# A minibinder against a MIB/HERC2 domain-containing protein

Target, a MIB/HERC2 domain-containing protein: MDPDPQAGVQVGMRVVRGVDWKWGQQDGGEGGVGTVVELGRHGSPSTPDRTVVVQWDQGTRTNYRAGYQGAHDLLRPPPQHHLRLL

Starting 64-residue minibinder: MSKAKLARMKRIQRKISKKNPELGRQFLKPIAEIESGKAEELADFLLAKLRNMHKQLFGVDDDQ

Folding the sequences together gives this model.
């Protein structure tokens, strides 16, 4: 069975801007944190496959690429990991 | 890139800007990049992003 296309992304996941970010200050600036609140799905006109909707702590809520056309707007560490310097 | 798709992007951006100017302003650069011939592969995604923001602000999708 192929992995679920969204296996590396789930609702509730905390994210920051990623390597392909080009959306200015939608996250409140570098270092801003948001929460994945919706997963993209086939047939959604506003949130296609391999995209997600993020609710940023600063207030903005819209979609981002989570592999859409190979682009990653968000940093998606392994599930439930914090990427912190020790 | 379709002129109709670009016109729709600009129309939604203007609707967003009337409701929340700060949020609408955040789309100006991405739209300008697509209009100038850069990042044209992102046109469908950007349209979807604008529709998502429209849904956040107006409670319904811009599916016109």
């Amino acid at each position: 069975m192929d992995p679920d296309p969204q296996a590396g992304v789930q609702v509730g996941m905390r994210v920051v801007r990623g390597v392909d970010w080009k959306w200015g200050q939608q996250d409140g600036g570098e270092g801003g944190v948001g929460t994945v609140v919706e997963l993209g799905r086939h047939g959604s006109p506003s949130t296609p496959d391999r995209t997600v909707v993020v609710q940023w702590d600063q207030g903005t809520r819209t979609n981002y690429r989570a592999g859409y056309q190979g682009a990653h707007d968000l940093l998606r560490p392994p599930p439930q990991h914090h990427l912190r310097l020790l | 890139m379709s002129k109709a798709k670009l016109a729709r992007m600009k129309r939604i951006q203007r609707k967003i800007s009337k409701k929340n100017p700060e949020l609408g302003r955040q789309f100006l650069k991405p739209i300008a990049e697509i209009e100038s011939g850069k990042a044209e592969e992102l046109a469908d995604f950007l349209l979807a992003k604008l529709r998502n923001m429209h849904k956040q602000l107006f409670g319904v999708d811009d599916d016109q």

The site combined target loop residues, including K22, W23, Q26 and S46, with a strand running from R61 to R65. Binder helix 2 met the loop around target W23. Helix 3 followed the strand, setting F45 against target W23, T51, N63, Y64 and R65, while its K49 hydrogen-bonded to target Q26, T62 and N63.

All structures and binding effects here were computed, not measured, and may be mistaken. Each trial modified the best design so far, called the parent sequence.

## The strand face and its edges

In trial 1, were the binder to take on F45→V/K49→Y, the predicted result would be a large loss of binding. The variant could not be placed reliably on the target. Both original residues had lain against target W23 and the strand, so either substitution could have been responsible.

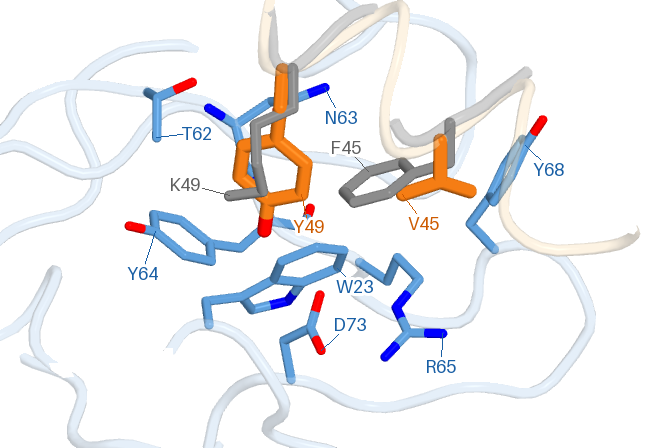
F45→V/K49→Y overlaid on the parent pose near target W23 and N63, with old side chains gray, new ones orange and target residues blue. Here and below, any dashes link polar atoms that lie close in one sampled model; a bond that most other predictions lack is treated as absent in the text.

Carrying E40→P/Q56→L in trial 2, the binder was predicted to bind like the parent sequence, which was retained. Position 40 made no lasting contact either way. L56 traded hydrogen bonds to the backbone of target G59 and R61 for packing against T60, which may have compensated.

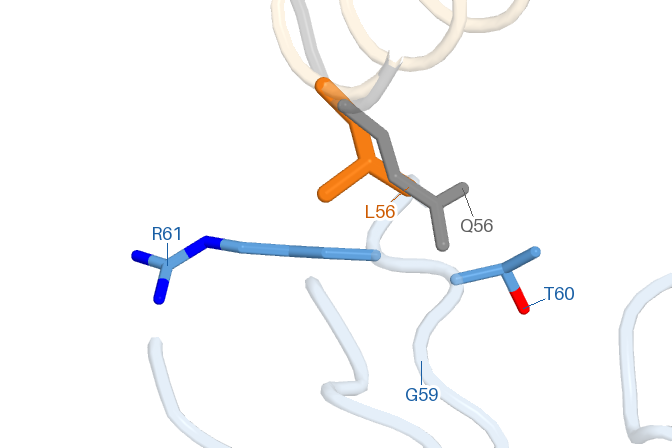
Q56→L near target G59, T60 and R61, with the old binder overlaid on the new pose.

Trial 3 introduced D44→V/F45→L. Predicted affinity was maintained, and neither substitution was kept. L45 held only target W23 and R65, while V44 grazed target P48 and Y68. A smaller hydrophobic residue at 45 thus seemed tolerable, at least beside V44.

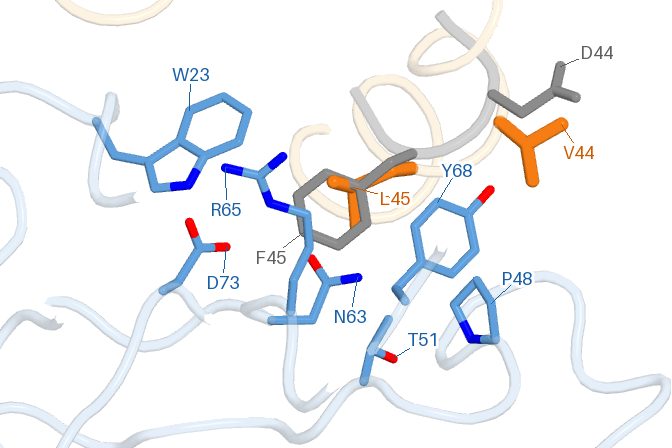
D44→V/F45→L near target W23, P48, R65 and Y68.

Modelled engagement by the L42→M/D61→P variant of trial 4 was essentially unchanged, so the parent sequence stood. Methionine kept leucine's contact with target K22 and also reached W23, to no evident benefit. Binder loop position 61 had no stable contact before or after.

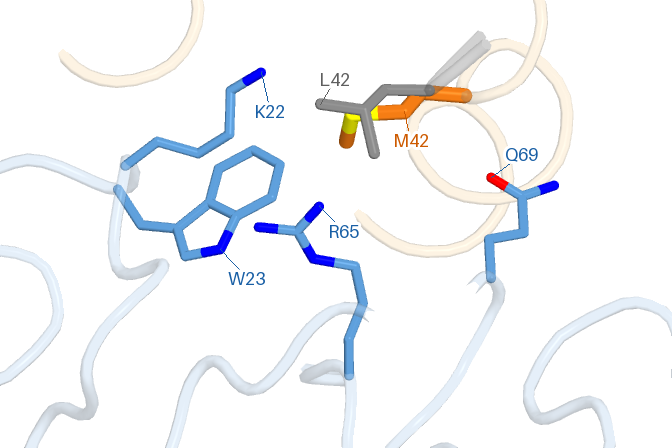
L42→M near target K22 and W23.

## The W23 loop and the start of the strand

With P30→I, in trial 5, a large loss of binding would be expected. Proline had rested on target W23, whereas the variant found no dependable pose. A β-branched side chain may fit poorly there, although no contacts were available to confirm this.

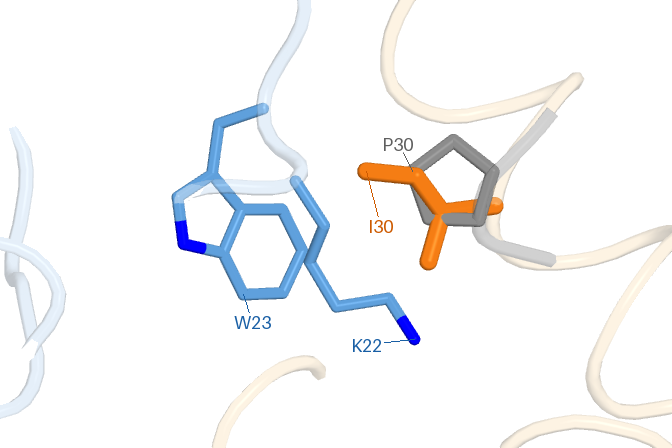
P30→I overlaid on the parent pose near target K22 and W23.

Carrying P30→H/Q56→N in trial 6, the binder was predicted to bind far better and became the parent sequence. H30 packed against target K22 and W23 and hydrogen-bonded to the K22 backbone, as suits a flat, polar ring. The shorter amide of N56 preserved the bonds to target G59 and R61 and added packing on T60. Their separate contributions were unresolved.

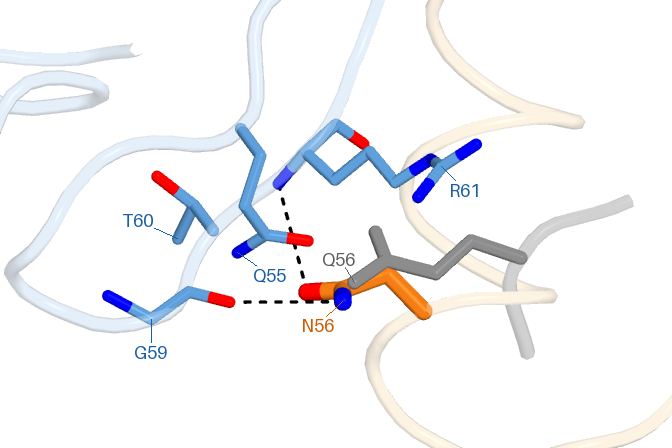
Q56→N near target G59, T60 and R61.

Trial 7 introduced L23→Y/L46→Y. Predicted affinity worsened sharply. Binder residue 23 moved from target Q26 to G24, and Y46 pressed on target W23, which leucine had only brushed. The pose shifted, perhaps to accommodate the larger rings, and binder H30 lost its packing on target W23 and its bond to the K22 backbone.

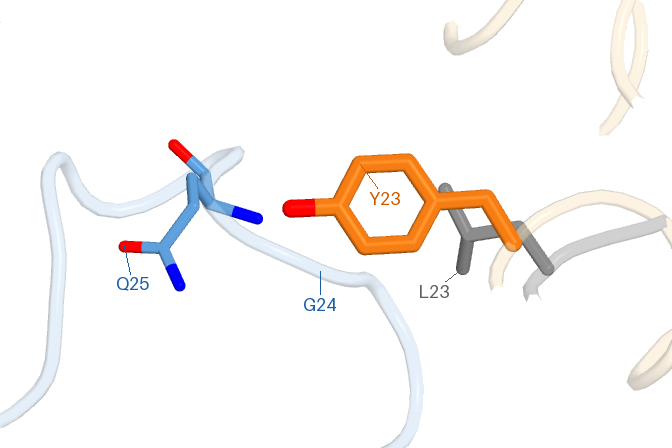
L23→Y near target G24 and Q25, with the old binder overlaid on the new pose.

Computed engagement by the L42→Q variant of trial 8 stayed level, and it was not adopted. Glutamine replaced packing on target Y68 with a hydrogen bond to K22. Binder E33 lost its salt bridge to that lysine and N56 its bond to target R61, possibly cancelling any gain.

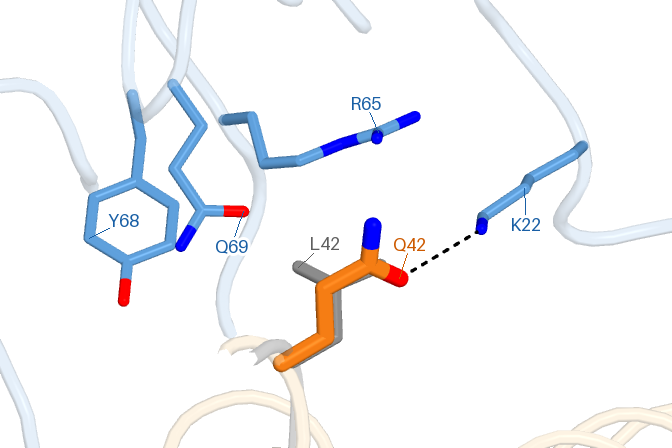
L42→Q near target K22 and Y68.

Were the binder to take on N56→E/D62→E, as in trial 9, the predicted result would be weaker binding. E56 still touched target R61 but lost both hydrogen bonds to the target backbone, plausibly because a carboxylate cannot donate them as an amide can. Binder position 62 remained without a lasting contact.

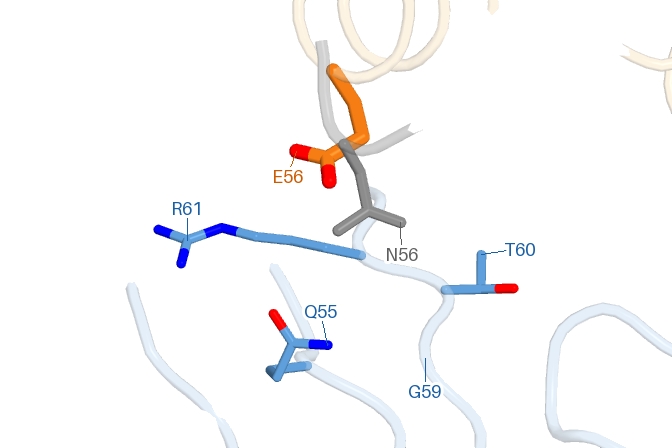
N56→E near target G59, T60 and R61.

## Around target T62 and a binder loop

Carrying L46→V/M53→D in trial 10, the binder was predicted to bind better, and both substitutions entered the parent sequence. V46 settled against target W23 where leucine had scarcely reached it. D53 exchanged methionine's packing on target Q26, T60 and T62 for a hydrogen bond to T62. A short acceptor may suit that polar patch, though neither substitution was tested alone.

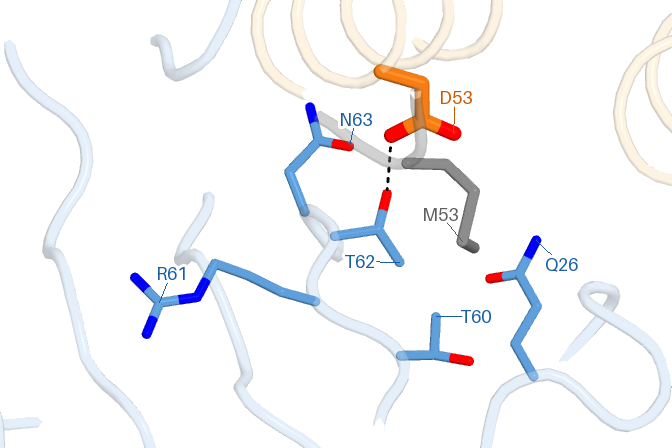
M53→D near target Q26, T60 and T62.

Trial 11 introduced N20→D. Expected affinity held steady, and the substitution was dropped. Neither residue at this binder loop position made sustained contact, so the new charge had no apparent partner on the target.

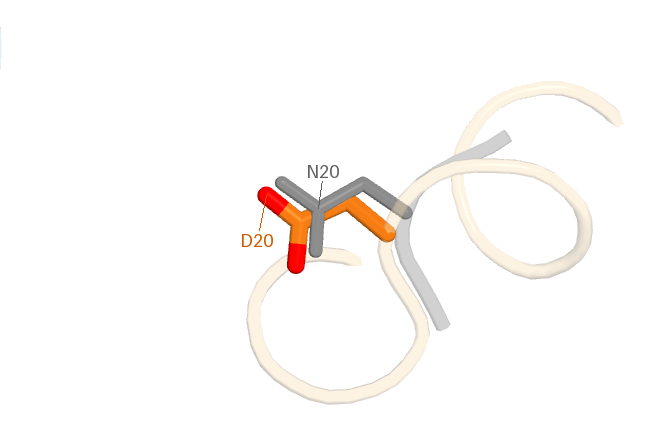
N20→D, with no target residue near enough to draw.

Modelled engagement by the R51→E/D53→F variant of trial 12 waned greatly. E51 gave up arginine's packing on target P45 and S46. F53 covered the patch methionine had once occupied but could not supply aspartate's hydrogen bond to target T62. Either loss might have mattered.

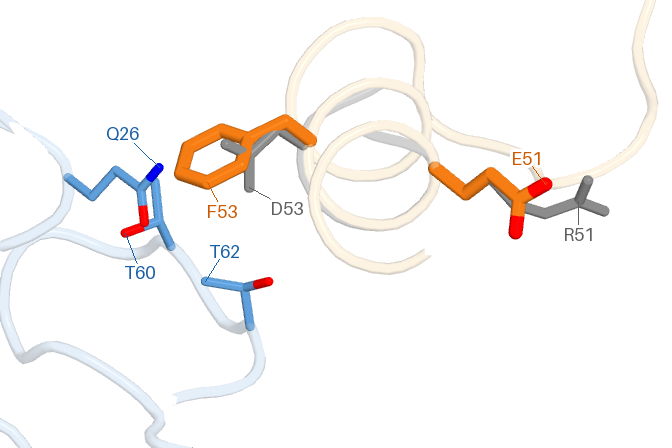
R51→E/D53→F with target Q26, T60 and T62, the old binder overlaid on the new pose.

## Helix 3 across the strand and flanking loops

With F45→V/K49→R, in trial 13, a severe loss of binding would be expected. No trustworthy pose emerged. Arginine preserved lysine's positive charge, but that did not suffice with a small valine replacing the ring that had spanned target W23, T51 and the strand.

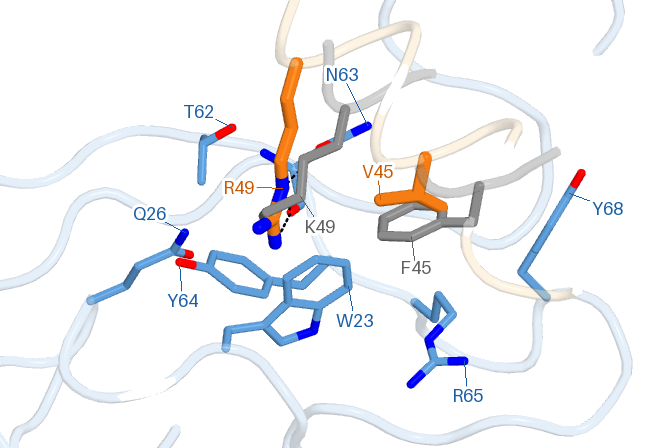
F45→V/K49→R with target W23, Q26, N63 and Y64.

Carrying L42→K/F45→W in trial 14, the binder was predicted to bind far worse than the parent sequence. K42 put a positive charge beside target K22. W45 kept the strand contacts, but both it and binder V46 lost target W23. Charge repulsion, the oversized ring or both could explain the result.

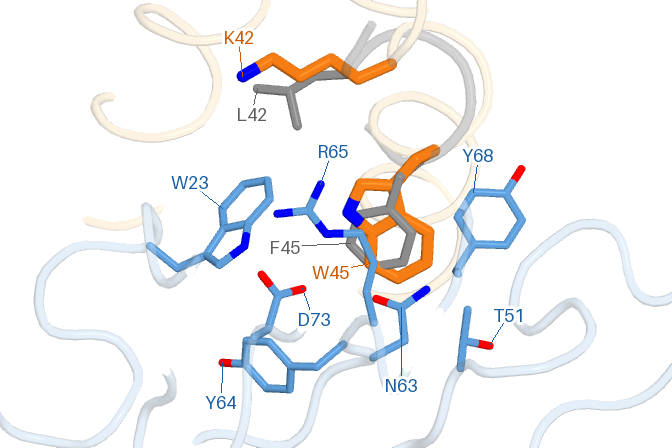
L42→K/F45→W with target W23, T51, R65 and Y68.

Trial 15 introduced F45→Y/K55→N. Computed affinity fell steeply. Y45 retained most of the ring's packing and hydrogen-bonded to the backbone of target N63 and Y64, while binder A48 lost its backbone bond to N63. Position 55 only skimmed target S46 in either form, which suggested, without proving, that the added hydroxyl was poorly accommodated.

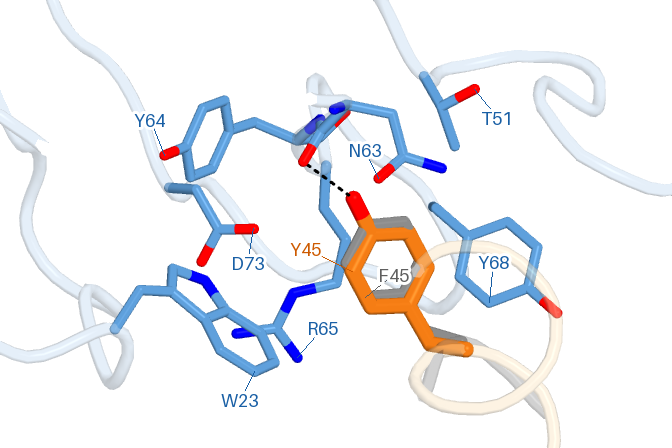
F45→Y near target W23, N63 and Y64.

Predicted engagement by the E41→D variant of trial 16 persisted about unchanged, leaving the parent sequence in place. Both acidic side chains made only glancing contact with target Q69, so their length seemed unimportant.

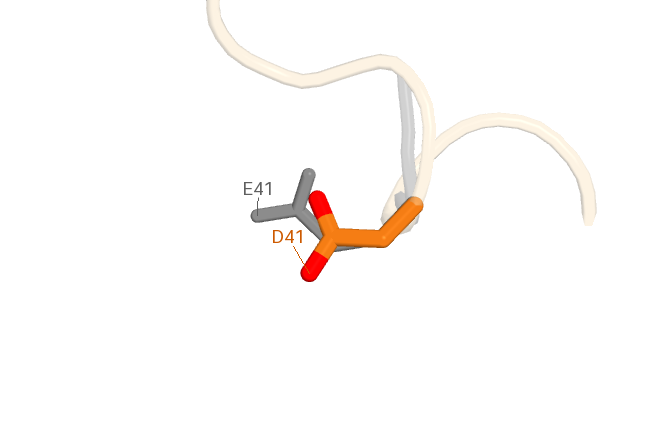
E41→D, with no target residue near enough to draw.

Were the binder to take on A48→L, as in trial 17, the predicted result would be improved binding, and this variant became the parent sequence. Leucine kept alanine's contact with target S46 and its backbone bond to N63, and extended to P48 and Y68, whose rings probably offered useful nonpolar surface. Binder D44 also gained a hydrogen bond to target Q69, and binder R51 one to the backbone of target P45.

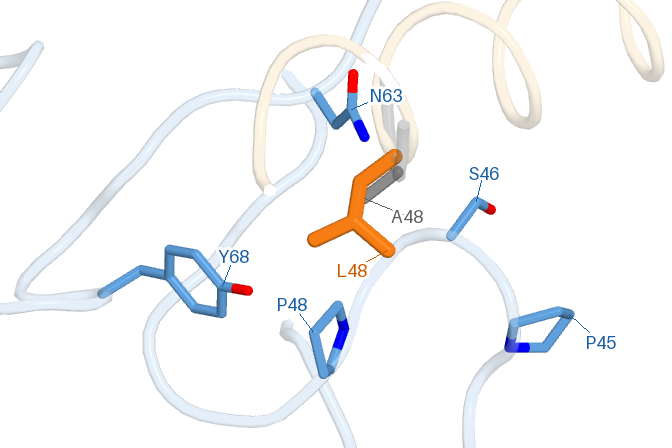
A48→L near target S46, P48, N63 and Y68.

Carrying L42→Q/N56→Y in trial 18, the binder was predicted to bind worse. Q42 stayed against target K22. Y56 bonded to target E38 instead of the R61 backbone, and binder N52 lost its bond to target T62. Since L42→Q had been neutral in an earlier parent sequence, the bulky tyrosine was the likelier cause.

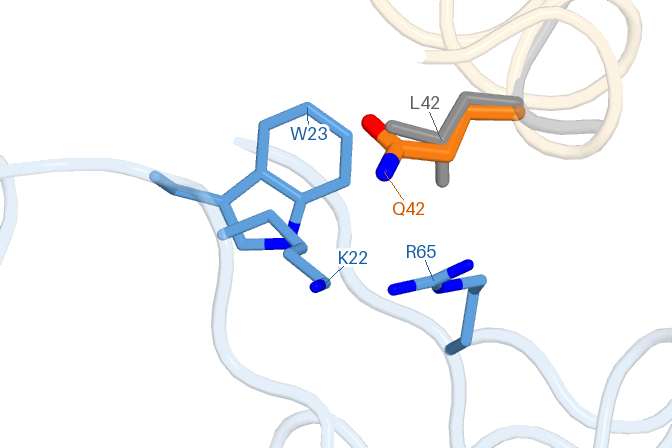
L42→Q near target K22, W23 and R65.

Trial 19 introduced K49→I. Predicted affinity dropped greatly, and no reliable pose was found. Lysine had lain along target W23 and N63 while hydrogen-bonding to target Q26 and the N63 backbone. Isoleucine presumably lacked both the reach and the polar tip for this role.

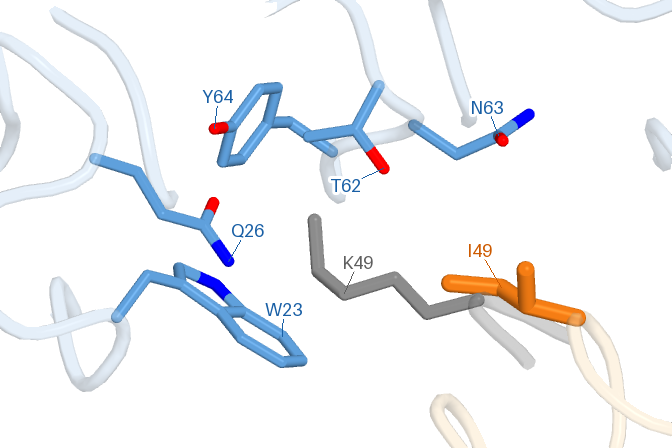
K49→I with target W23, Q26 and N63.

## The interface as a whole

The best design carried P30→H/L46→V/A48→L/M53→D/Q56→N. It was predicted to bind far better than the start, with a confidently modelled interface.

Its sequence: MSKAKLARMKRIQRKISKKNPELGRQFLKHIAEIESGKAEELADFVLLKLRNDHKNLFGVDDDQ

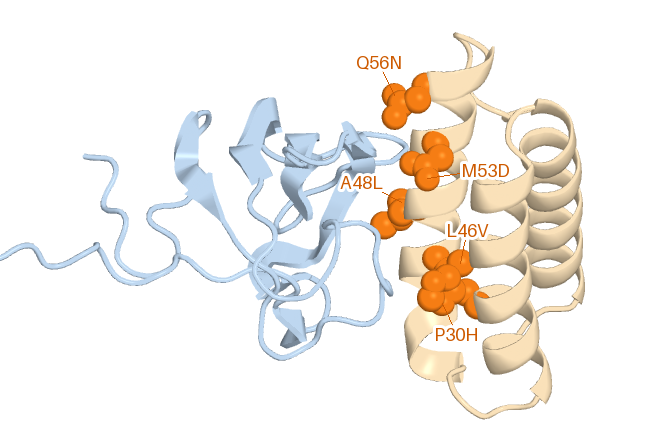
The final complex, with the target pale blue, the binder pale orange and side chains that differ from the start as orange spheres.

The predictions favored a helix 3 anchored by phenylalanine at 45 and lysine at 49, both bridging target W23 and the strand. Around them, they favored leucine at 48 to reach target P48 and Y68, and valine at 46 against target W23. Polar residues completed the interface: histidine at 30 beside target W23, aspartate at 53 for target T62, and asparagine at 56 for the target R61 backbone. Only the gain at 48 was isolated, as the others came in pairs.

The predictions disfavored isoleucine at binder position 30 or 49. With less certainty, because the substitutions were paired, they also argued against valine or a larger ring at 45, a positive charge at 42 beside target K22, glutamate at 51 or 56, and bulky aromatic residues at 23, 46, 53 or 56.